The target is a YopX family protein from Staphylococcus.

Target sequence: MVPKFRVWETDRKAMHYTDENLVICFSDNGVDVIDHTTFSSSCMDIDNFELMQSTGLFNLDGNEIYIGDILKMKDGYTQVVFHEDNTTYGIYLEDKEGGGNPISDYSTRISLNHIKGTIEGNKYEHPHLLKE

Starting binder sequence: MLKARLYVLEDGEWVERSREELPDDATLMDIIRRGKEASRDYERAAFIVEDPAENKEYLLIIKNR

Folding the sequences together gives this model.
């Protein structure tokens, strides 16, 4: 299975999806993103970026959910966040005050990979959605 | 040896087409070149390379058309 990512290029304020000529290198030193579009094989490092992986989950409309997406729930807006610490692990939906639950709490019973809620944007392109 | 897998996008699904090994001293440019060569006949490909000795992983996404 091929994992899917998107990359927010902070300096240019541009979102890039991995349907472009990119290479993502994972190592103990972190993550590097390189554009390999040019024929000259001169690779261009993207130095200031945020990497977001697809969750492999979909909303009810069939749209794929990425880390950093903002979902409108009945109770308000939540952000899709990945936790990897001593006591919490996995994907959560969190409100603006940091309260939240595992994303699986919002799945349908018929299809566990489908999440109740509407994708309204993401934290980088639509940061205002997490405000009141 | 680096372990490489080539996936191609067919009918909206990624299908594994081949596996190969690359020399331990393969550079990033070697990986990109090999991925482009192996995928030249396909519109969309992914070349996933694992280097367990260095704890490195590469996801090369290729758009030919």
């Amino acid at each position: 299975m091929v994992p899917k990512f998107r990359v927010w290029e902070t300096d240019r304020k541009a979102m890039h999806y991995t349907d472009e000529n990119l290479v993502i290198c994972f190592s103990d030193n972190g993550v590097d993103v390189i554009d390999h579009t040019t024929f000259s094989s001169s690779c261009m490092d993207i130095d200031n970026f945020e990497l977001m992986q697809s969750t492999g989950l979909f909303n009810l409309d069939g749209n794929e959910i990425y880390i950093g997406d903002i979902l409108k729930m009945k109770d308000g807006y939540t952000q899709v966040v990945f936790h990897e610490d001593n006591t919490t692990y996995g994907i959560y939906l969190e409100d603006k005050e940091g309260g939240g639950n595992p994303i699986s709490d919002y799945s349908t019973r018929i299809s566990l990979n489908h999440i109740k809620g509407t994708i309204e944007g993401n934290k980088y392109e639509h940061p205002h959605l997490l405000k009141e | 040896m680096l372990k490489a897998r080539l996936y191609v996008l067919e009918d909206g699904e990624w299908v594994e087409r081949s596996r190969e090994e690359l020399p331990d001293d393969a550079t990033l440019m070697d990986i990109i070149r090999r991925g482009k060569e192996a995928s030249r006949d396909y519109e969309r490909a992914a070349f996933i390379v694992e280097d367990p000795a260095e704890n490195k992983e590469y996801l090369l996404i290729i758009k030919n058309r």

All structures and all shifts in binding described here are computed predictions, and none has been checked by measurement.

## Mutant 1

With p.Glu57Met + p.Lys63Pro, the binder is predicted to end up binding worse than the starting design, our first template. Met57 keeps the backbone hydrogen bond to target Phe26, but Pro63 loses the one Lys63 makes to target Asn21. Binder Ile61 also loses its backbone pairing with target Leu22, and Lys36 loosens its contact with target His36. Proline may distort the end of the binder's fourth strand, outweighing a new salt bridge from Arg44 to target Asp19.

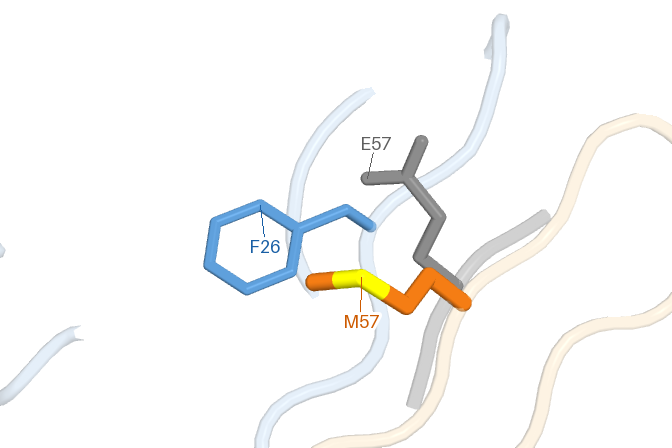
The p.Glu57Met change beside target Phe26, with the old side chain gray, the new one orange and the target blue. These views use one predicted model apiece and draw its polar contacts as dashes; the description keeps to bonds found in a majority of the models.

## Mutant 2

Next is p.Leu59Ala + p.Leu60Tyr + p.Ile62Lys, predicted to bind far more loosely than the template. In the template, Leu59 rests against target Phe5, and Leu60 against target Val23 and His36. The mutant cannot be placed reliably, so we can only infer that shrinking one leucine or enlarging the other spoils this fit.

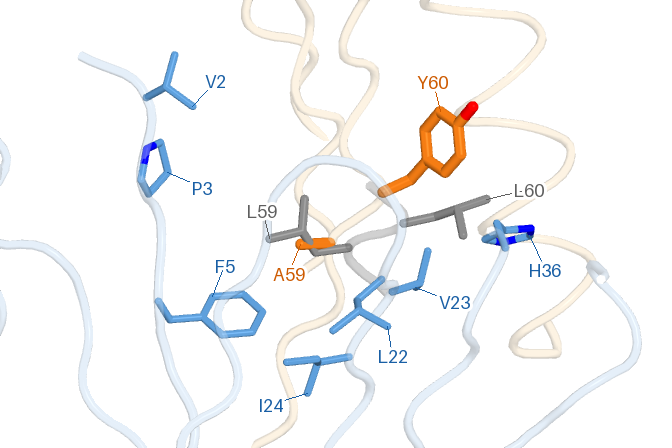
The p.Leu59Ala + p.Leu60Tyr changes near target Phe5, Val23, Ile24 and His36.

## Mutant 3

Once p.Met29Ser + p.Lys36Arg + p.Glu57Ser is in the sequence, computed affinity is about unchanged, and the template stays. Ser29 gives up methionine's packing against target Ser41 and Cys43, while Arg36 keeps hydrogen bonding to target His36 and reaches target Phe39. Ser57 no longer packs against target Phe26 but retains the backbone bond. Gains and losses may cancel.

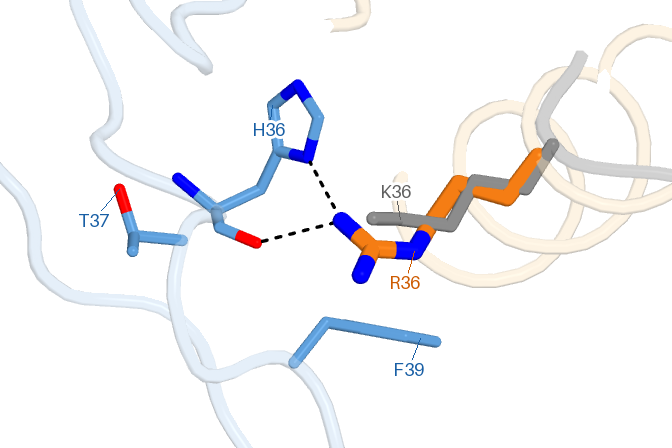
The p.Lys36Arg change with target His36, Thr37 and Phe39.

## Mutant 4

As for p.Leu60Ile + p.Ile61Val, the binder is expected to bind better, and this becomes the template. Ile60 still sits against target Val23 and His36. Val61 still touches target Thr18, with its backbone bonded to target Leu22 and His36. Binder Lys36 loses its bond to the target His36 backbone, so the contacts do not explain the gain.

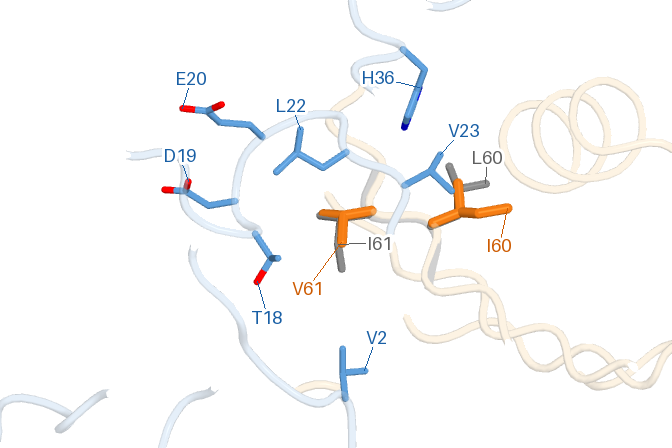
The p.Leu60Ile + p.Ile61Val changes among target Thr18, Leu22, Val23 and His36.

## Mutant 5

Consider p.Asn55Tyr + p.Leu59Met, modelled as far looser than the template, with no dependable bound structure. Template Asn55 hydrogen bonds to target Asp28, and Leu59 lies against target Phe5. Tyrosine may be too bulky for the first role, or methionine too flexible for the second.

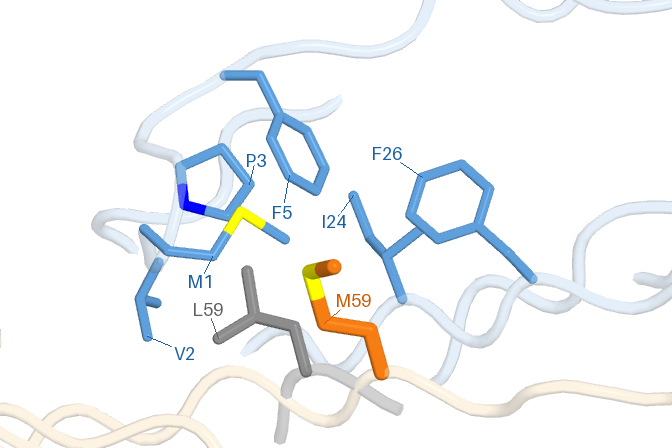
The p.Leu59Met change near target Phe5, Ile24 and Phe26.

## Mutant 6

Once p.Lys36Arg + p.Lys63Phe is introduced, predicted affinity is much lower, and the binder's placement becomes uncertain. In the template, Lys36 bonds to target His36, and the Lys63 backbone to target Asn21. Since mutant 3 tolerates Arg36, suspicion falls on Phe63, a hydrophobic ring beside a polar target loop.

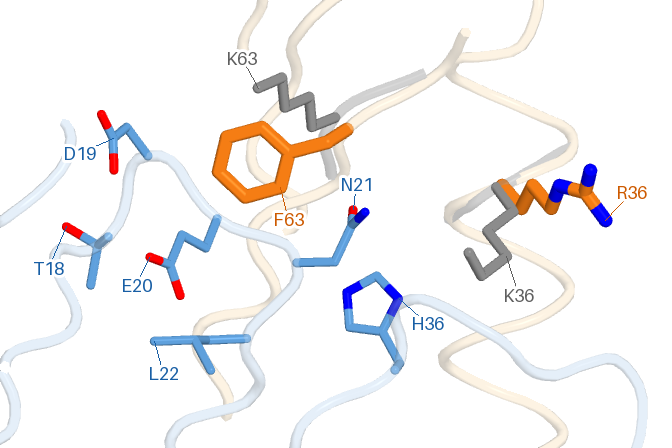
The p.Lys36Arg + p.Lys63Phe changes overlaid on the template's pose, near target Asp19, Asn21 and His36.

## Mutant 7

With p.Trp14Tyr + p.Lys36Arg + p.Val61Trp, the binder ends up with better predicted binding, and all three changes enter the template. Where Val61 packs only against target Thr18, Trp61 also reaches target Val2, Phe5, Leu22 and Ile24, keeping its backbone bonds. Arg36 adds a bond to the target His36 backbone and contact with target Phe39. Tyr14 still covers target Val2, and binder Leu59 shifts from target Phe5 to Phe26. Filling a hydrophobic patch with the large indole ring plausibly helps, although no change is tested alone.

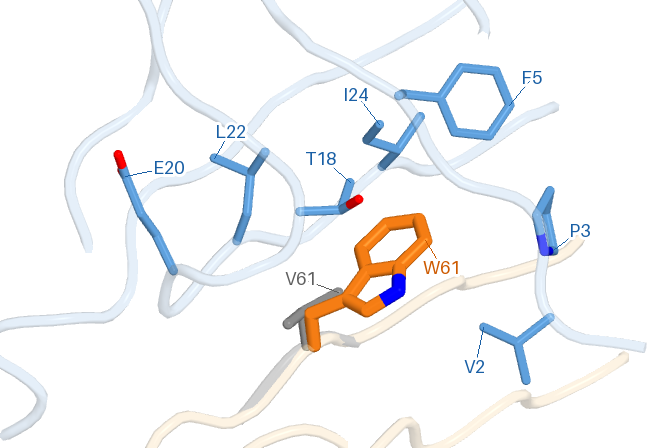
The p.Val61Trp change among target Val2, Phe5, Thr18, Leu22 and Ile24.

## Mutant 8

Take p.Arg36Tyr + p.Glu57Pro, expected to bind far more loosely than the template. No trustworthy complex emerges. The Glu57 backbone pairs with target Phe26, and proline, lacking an amide hydrogen, probably disrupts such strand pairing. Tyrosine may also fail to reproduce arginine's hydrogen bonding to target His36.

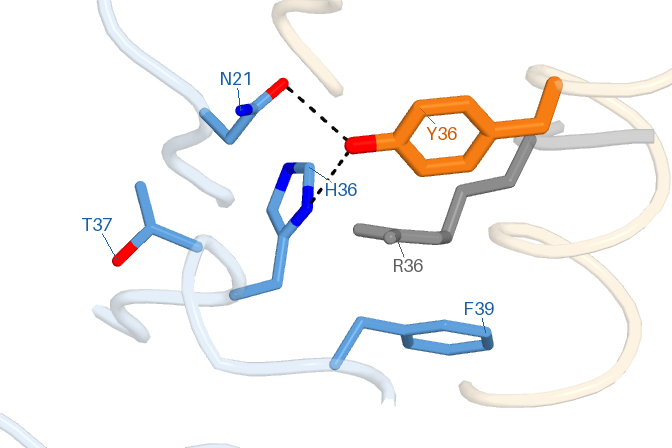
The p.Arg36Tyr change with target Asn21, His36, Thr37 and Phe39.

## Mutant 9

Once p.Ala46Asp + p.Asn55Glu + p.Tyr58Glu is in place, computed affinity falls sharply, and the binding mode is unresolved. Template Ala46 touches target Val2, Tyr58 touches target Cys25, and Asn55 bonds to target Asp28. The new carboxylates would face nonpolar side chains or a like charge, either of which is likely to be costly.

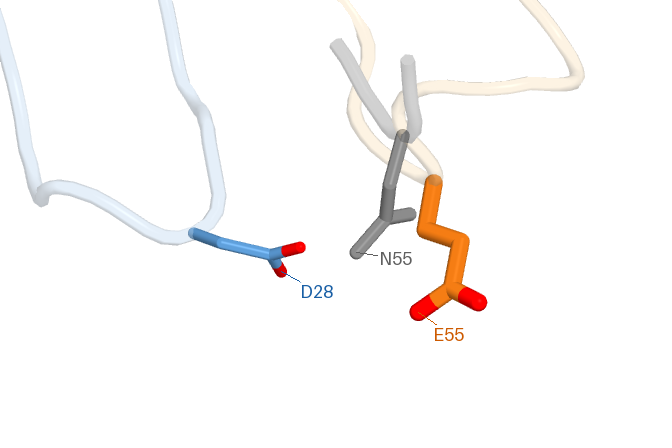
The p.Asn55Glu change overlaid on the template's pose, beside target Asp28.

## Mutant 10

As for p.Arg36Leu + p.Ile48Gly + p.Ile62Ser, the binder is predicted to bind worse. Leu36 still meets target His36 and Phe39, but arginine's hydrogen bonds are gone. Along the same binder helix, Met29, Ile32 and Arg33 lose contact with target Ser42, His36 and Phe39, respectively. Ile48 and Ile62 only graze the target, so replacing them may matter more to the binder's own fold.

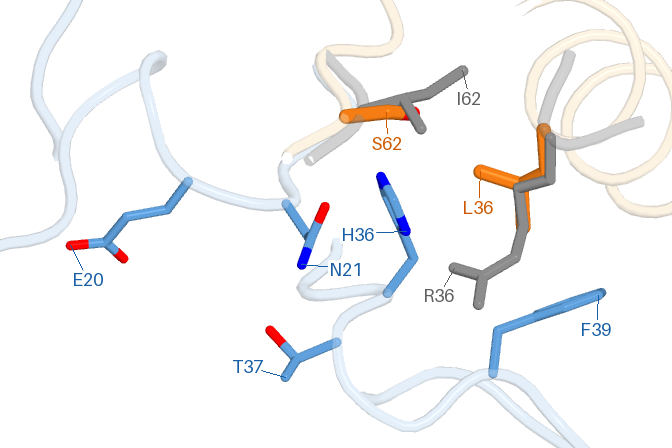
The p.Arg36Leu + p.Ile62Ser changes near target Glu20, Asn21, His36 and Phe39.

## Mutant 11

Next is p.Tyr7His + p.Arg44Met + p.Glu57Gln, modelled as tighter than the template, which it replaces. Met44 settles against target Asp19, which Arg44 only brushes. His7 preserves the contact with target Val2, and Gln57 the backbone bond to target Phe26. The added packing may help, as may removing a negative charge near an acidic target, but the effects cannot be separated.

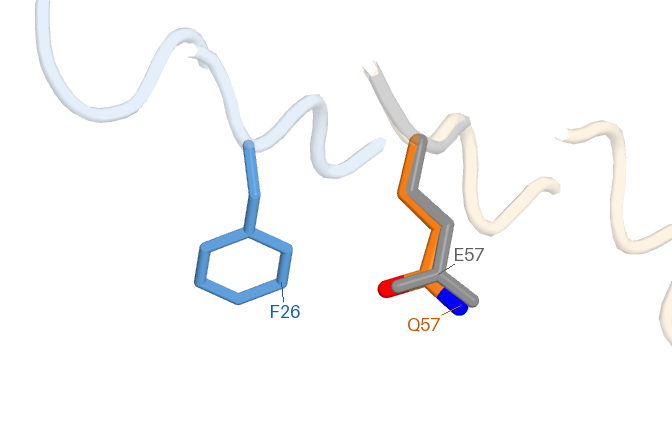
The p.Glu57Gln change beside target Phe26.

## Mutant 12

Once p.Arg33Ala + p.Tyr58Glu + p.Trp61Tyr is in the sequence, expected affinity is far lower, with no reliable bound arrangement. In the template, Arg33 leans on target Phe39, Tyr58 on target Cys25, and Trp61 on target Val2, Phe5, Thr18 and Ile24. Each replacement is smaller, so lost packing is a reasonable guess. Glu58 also appears in mutant 9, again alongside other changes.

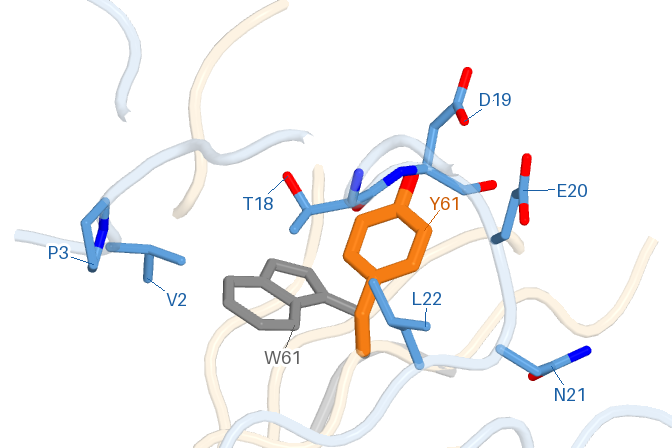
The p.Trp61Tyr change overlaid on the template's pose, near target Val2, Thr18 and Leu22.

## Mutant 13

With p.Arg33Gly + p.Ala46Met + p.Leu59Ala, the binder is computed to bind much worse and finds no convincing position. Glycine removes the side chain touching target Phe39 and may weaken the helix. Methionine could crowd target Val2, where alanine fits. Ala59 probably falls short of target Phe26, which leucine reaches, and it also features in the large predicted loss of mutant 2.

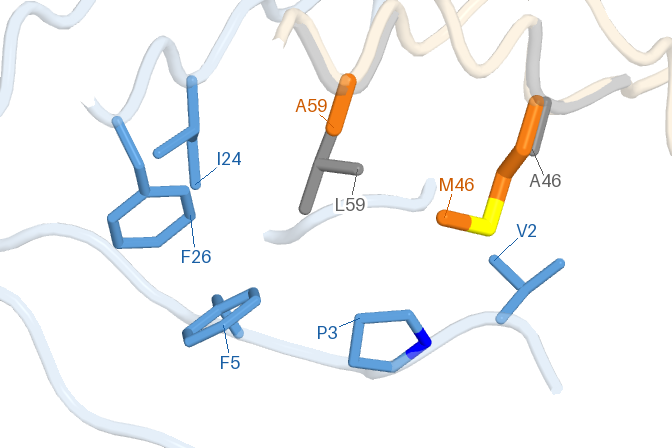
The p.Ala46Met + p.Leu59Ala changes overlaid on the template's pose, near target Val2, Phe5, Ile24 and Phe26.

## Mutant 14

Consider p.Tyr14Arg + p.Arg33Lys + p.Glu54Tyr, predicted to be far looser than the template. Its contacts are too uncertain to read. Template Tyr14 covers target Val2, Arg33 meets target Phe39, and Glu54, in a binder loop, hardly reaches target Asp28. Trading an aromatic ring for a charge beside valine is one possible cause.

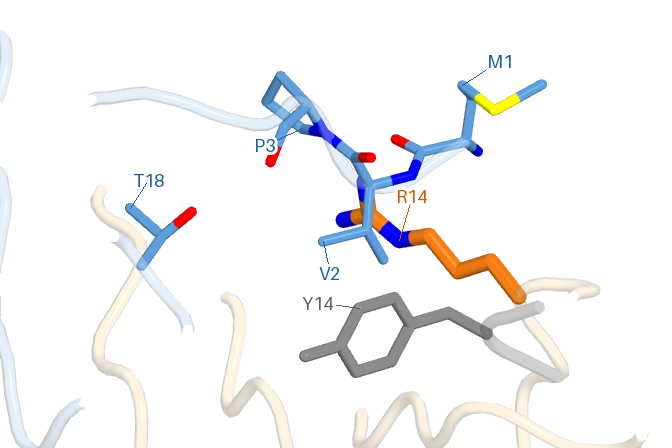
The p.Tyr14Arg change overlaid on the template's pose, near target Met1, Val2, Pro3 and Thr18.

## Mutant 15

Once p.Tyr14Glu + p.Leu28Lys + p.Trp61Phe is introduced, modelled affinity drops steeply, leaving no credible complex. Charges now replace Tyr14 and Leu28, which lie against the nonpolar target residues Val2 and Ile34. Burying those charges is probably unfavorable, and Phe61 may cover less of the target's hydrophobic patch than tryptophan does.

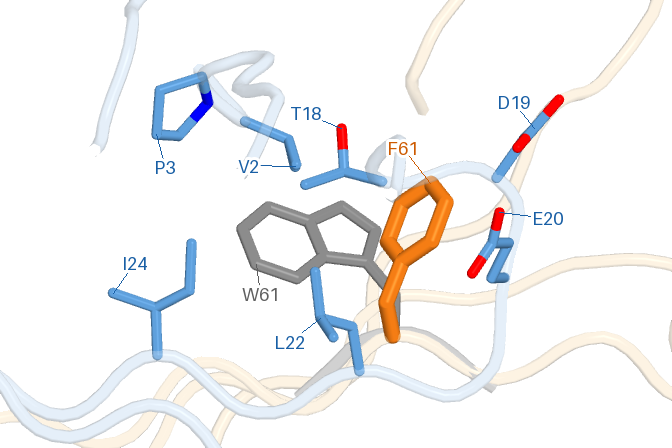
The p.Trp61Phe change overlaid on the template's pose, near target Val2, Thr18, Leu22 and Ile24.

## Mutant 16

As for p.Met29Lys + p.Met44Ser + p.Asn55Gly, the binder ends up with worse predicted binding. Lys29 gains a hydrogen bond to the target Phe39 backbone but loses methionine's contacts with target Ser42 and Cys43. Ser44 lets go of target Asp19, and Gly55 loses the bond to target Asp28. Binder Trp61 exchanges target Phe5 and Ile24 for target Lys4, while binder Leu59 regains target Phe5. The losses apparently outweigh the gains.

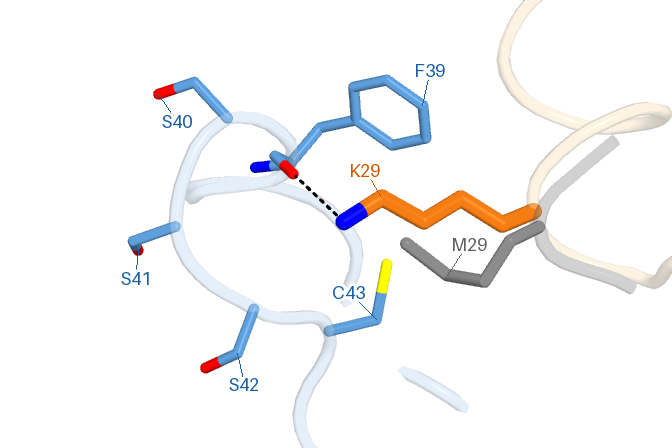
The p.Met29Lys change along the target loop from Phe39 to Cys43.

## Mutant 17

Take p.Leu28Phe + p.Met44Ser + p.Asn55Leu, expected to bind more loosely than the template. Phe28 keeps target Ile34 and adds target Val23, but Ser44 again loses target Asp19, and binder Lys56 leaves target Cys25. Leu55 touches target Asp28 without asparagine's hydrogen bond, and a nonpolar side chain is probably a poor partner for that carboxylate.

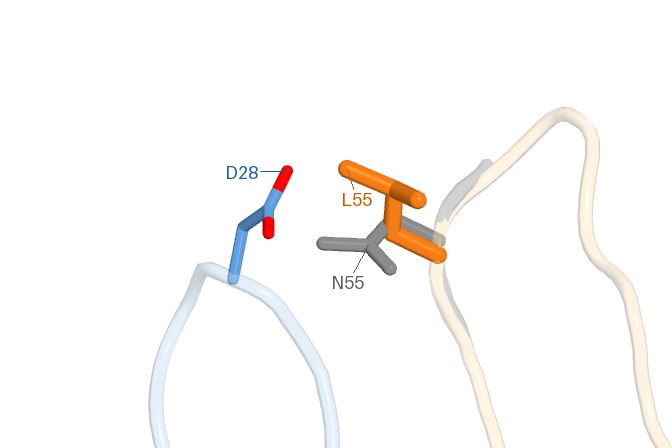
The p.Asn55Leu change beside target Asp28.

## The resulting design

The best design is mutant 11, with this sequence: MLKARLHVLEDGEYVERSREELPDDATLMDIIRRGREASRDYEMAAFIVEDPAENKQYLIWIKNR

It carries p.Tyr7His + p.Trp14Tyr + p.Lys36Arg + p.Arg44Met + p.Glu57Gln + p.Leu60Ile + p.Ile61Trp. It is predicted to bind far better than the starting design, and its interface is modelled with confidence.

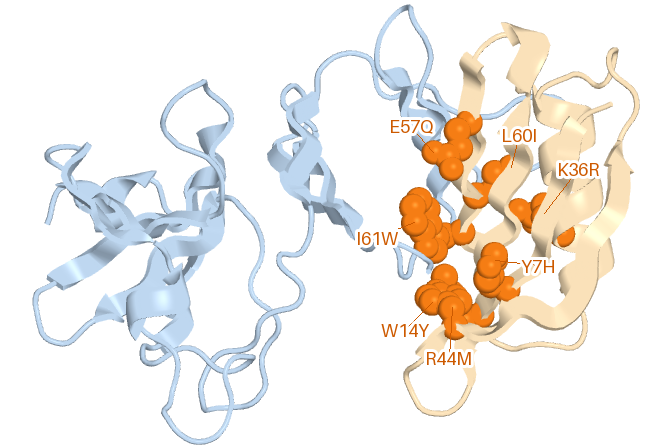
The whole final complex, with the target pale blue, the binder pale orange and side chains that differ from the start as orange spheres.

## What this target wants

The predictions favor a binder strand whose backbone at positions 57, 59 and 61 pairs with target Phe26, Ile24 and Leu22. Along it they favor Tyr58, Leu59 and Ile60 for packing, a large tryptophan at 61 for the patch around target Val2, Phe5 and Ile24, and Asn55 as a neutral hydrogen-bond partner for target Asp28.

On the binder helix, they favor Arg36 bonding to target His36, Arg33 against target Phe39, and hydrophobic side chains at 28, 29 and 32. Binder rings at 7 and 14 and a small Ala46 surround target Val2, while Met44 reaches target Asp19.

They disfavor proline in the pairing strand, charges at binder positions 14, 28, 46 and 58, smaller side chains in place of Leu59 or Trp61, and loss of hydrogen bonding at 36 or 55. Because every mutant combines changes, each of these preferences remains an inference.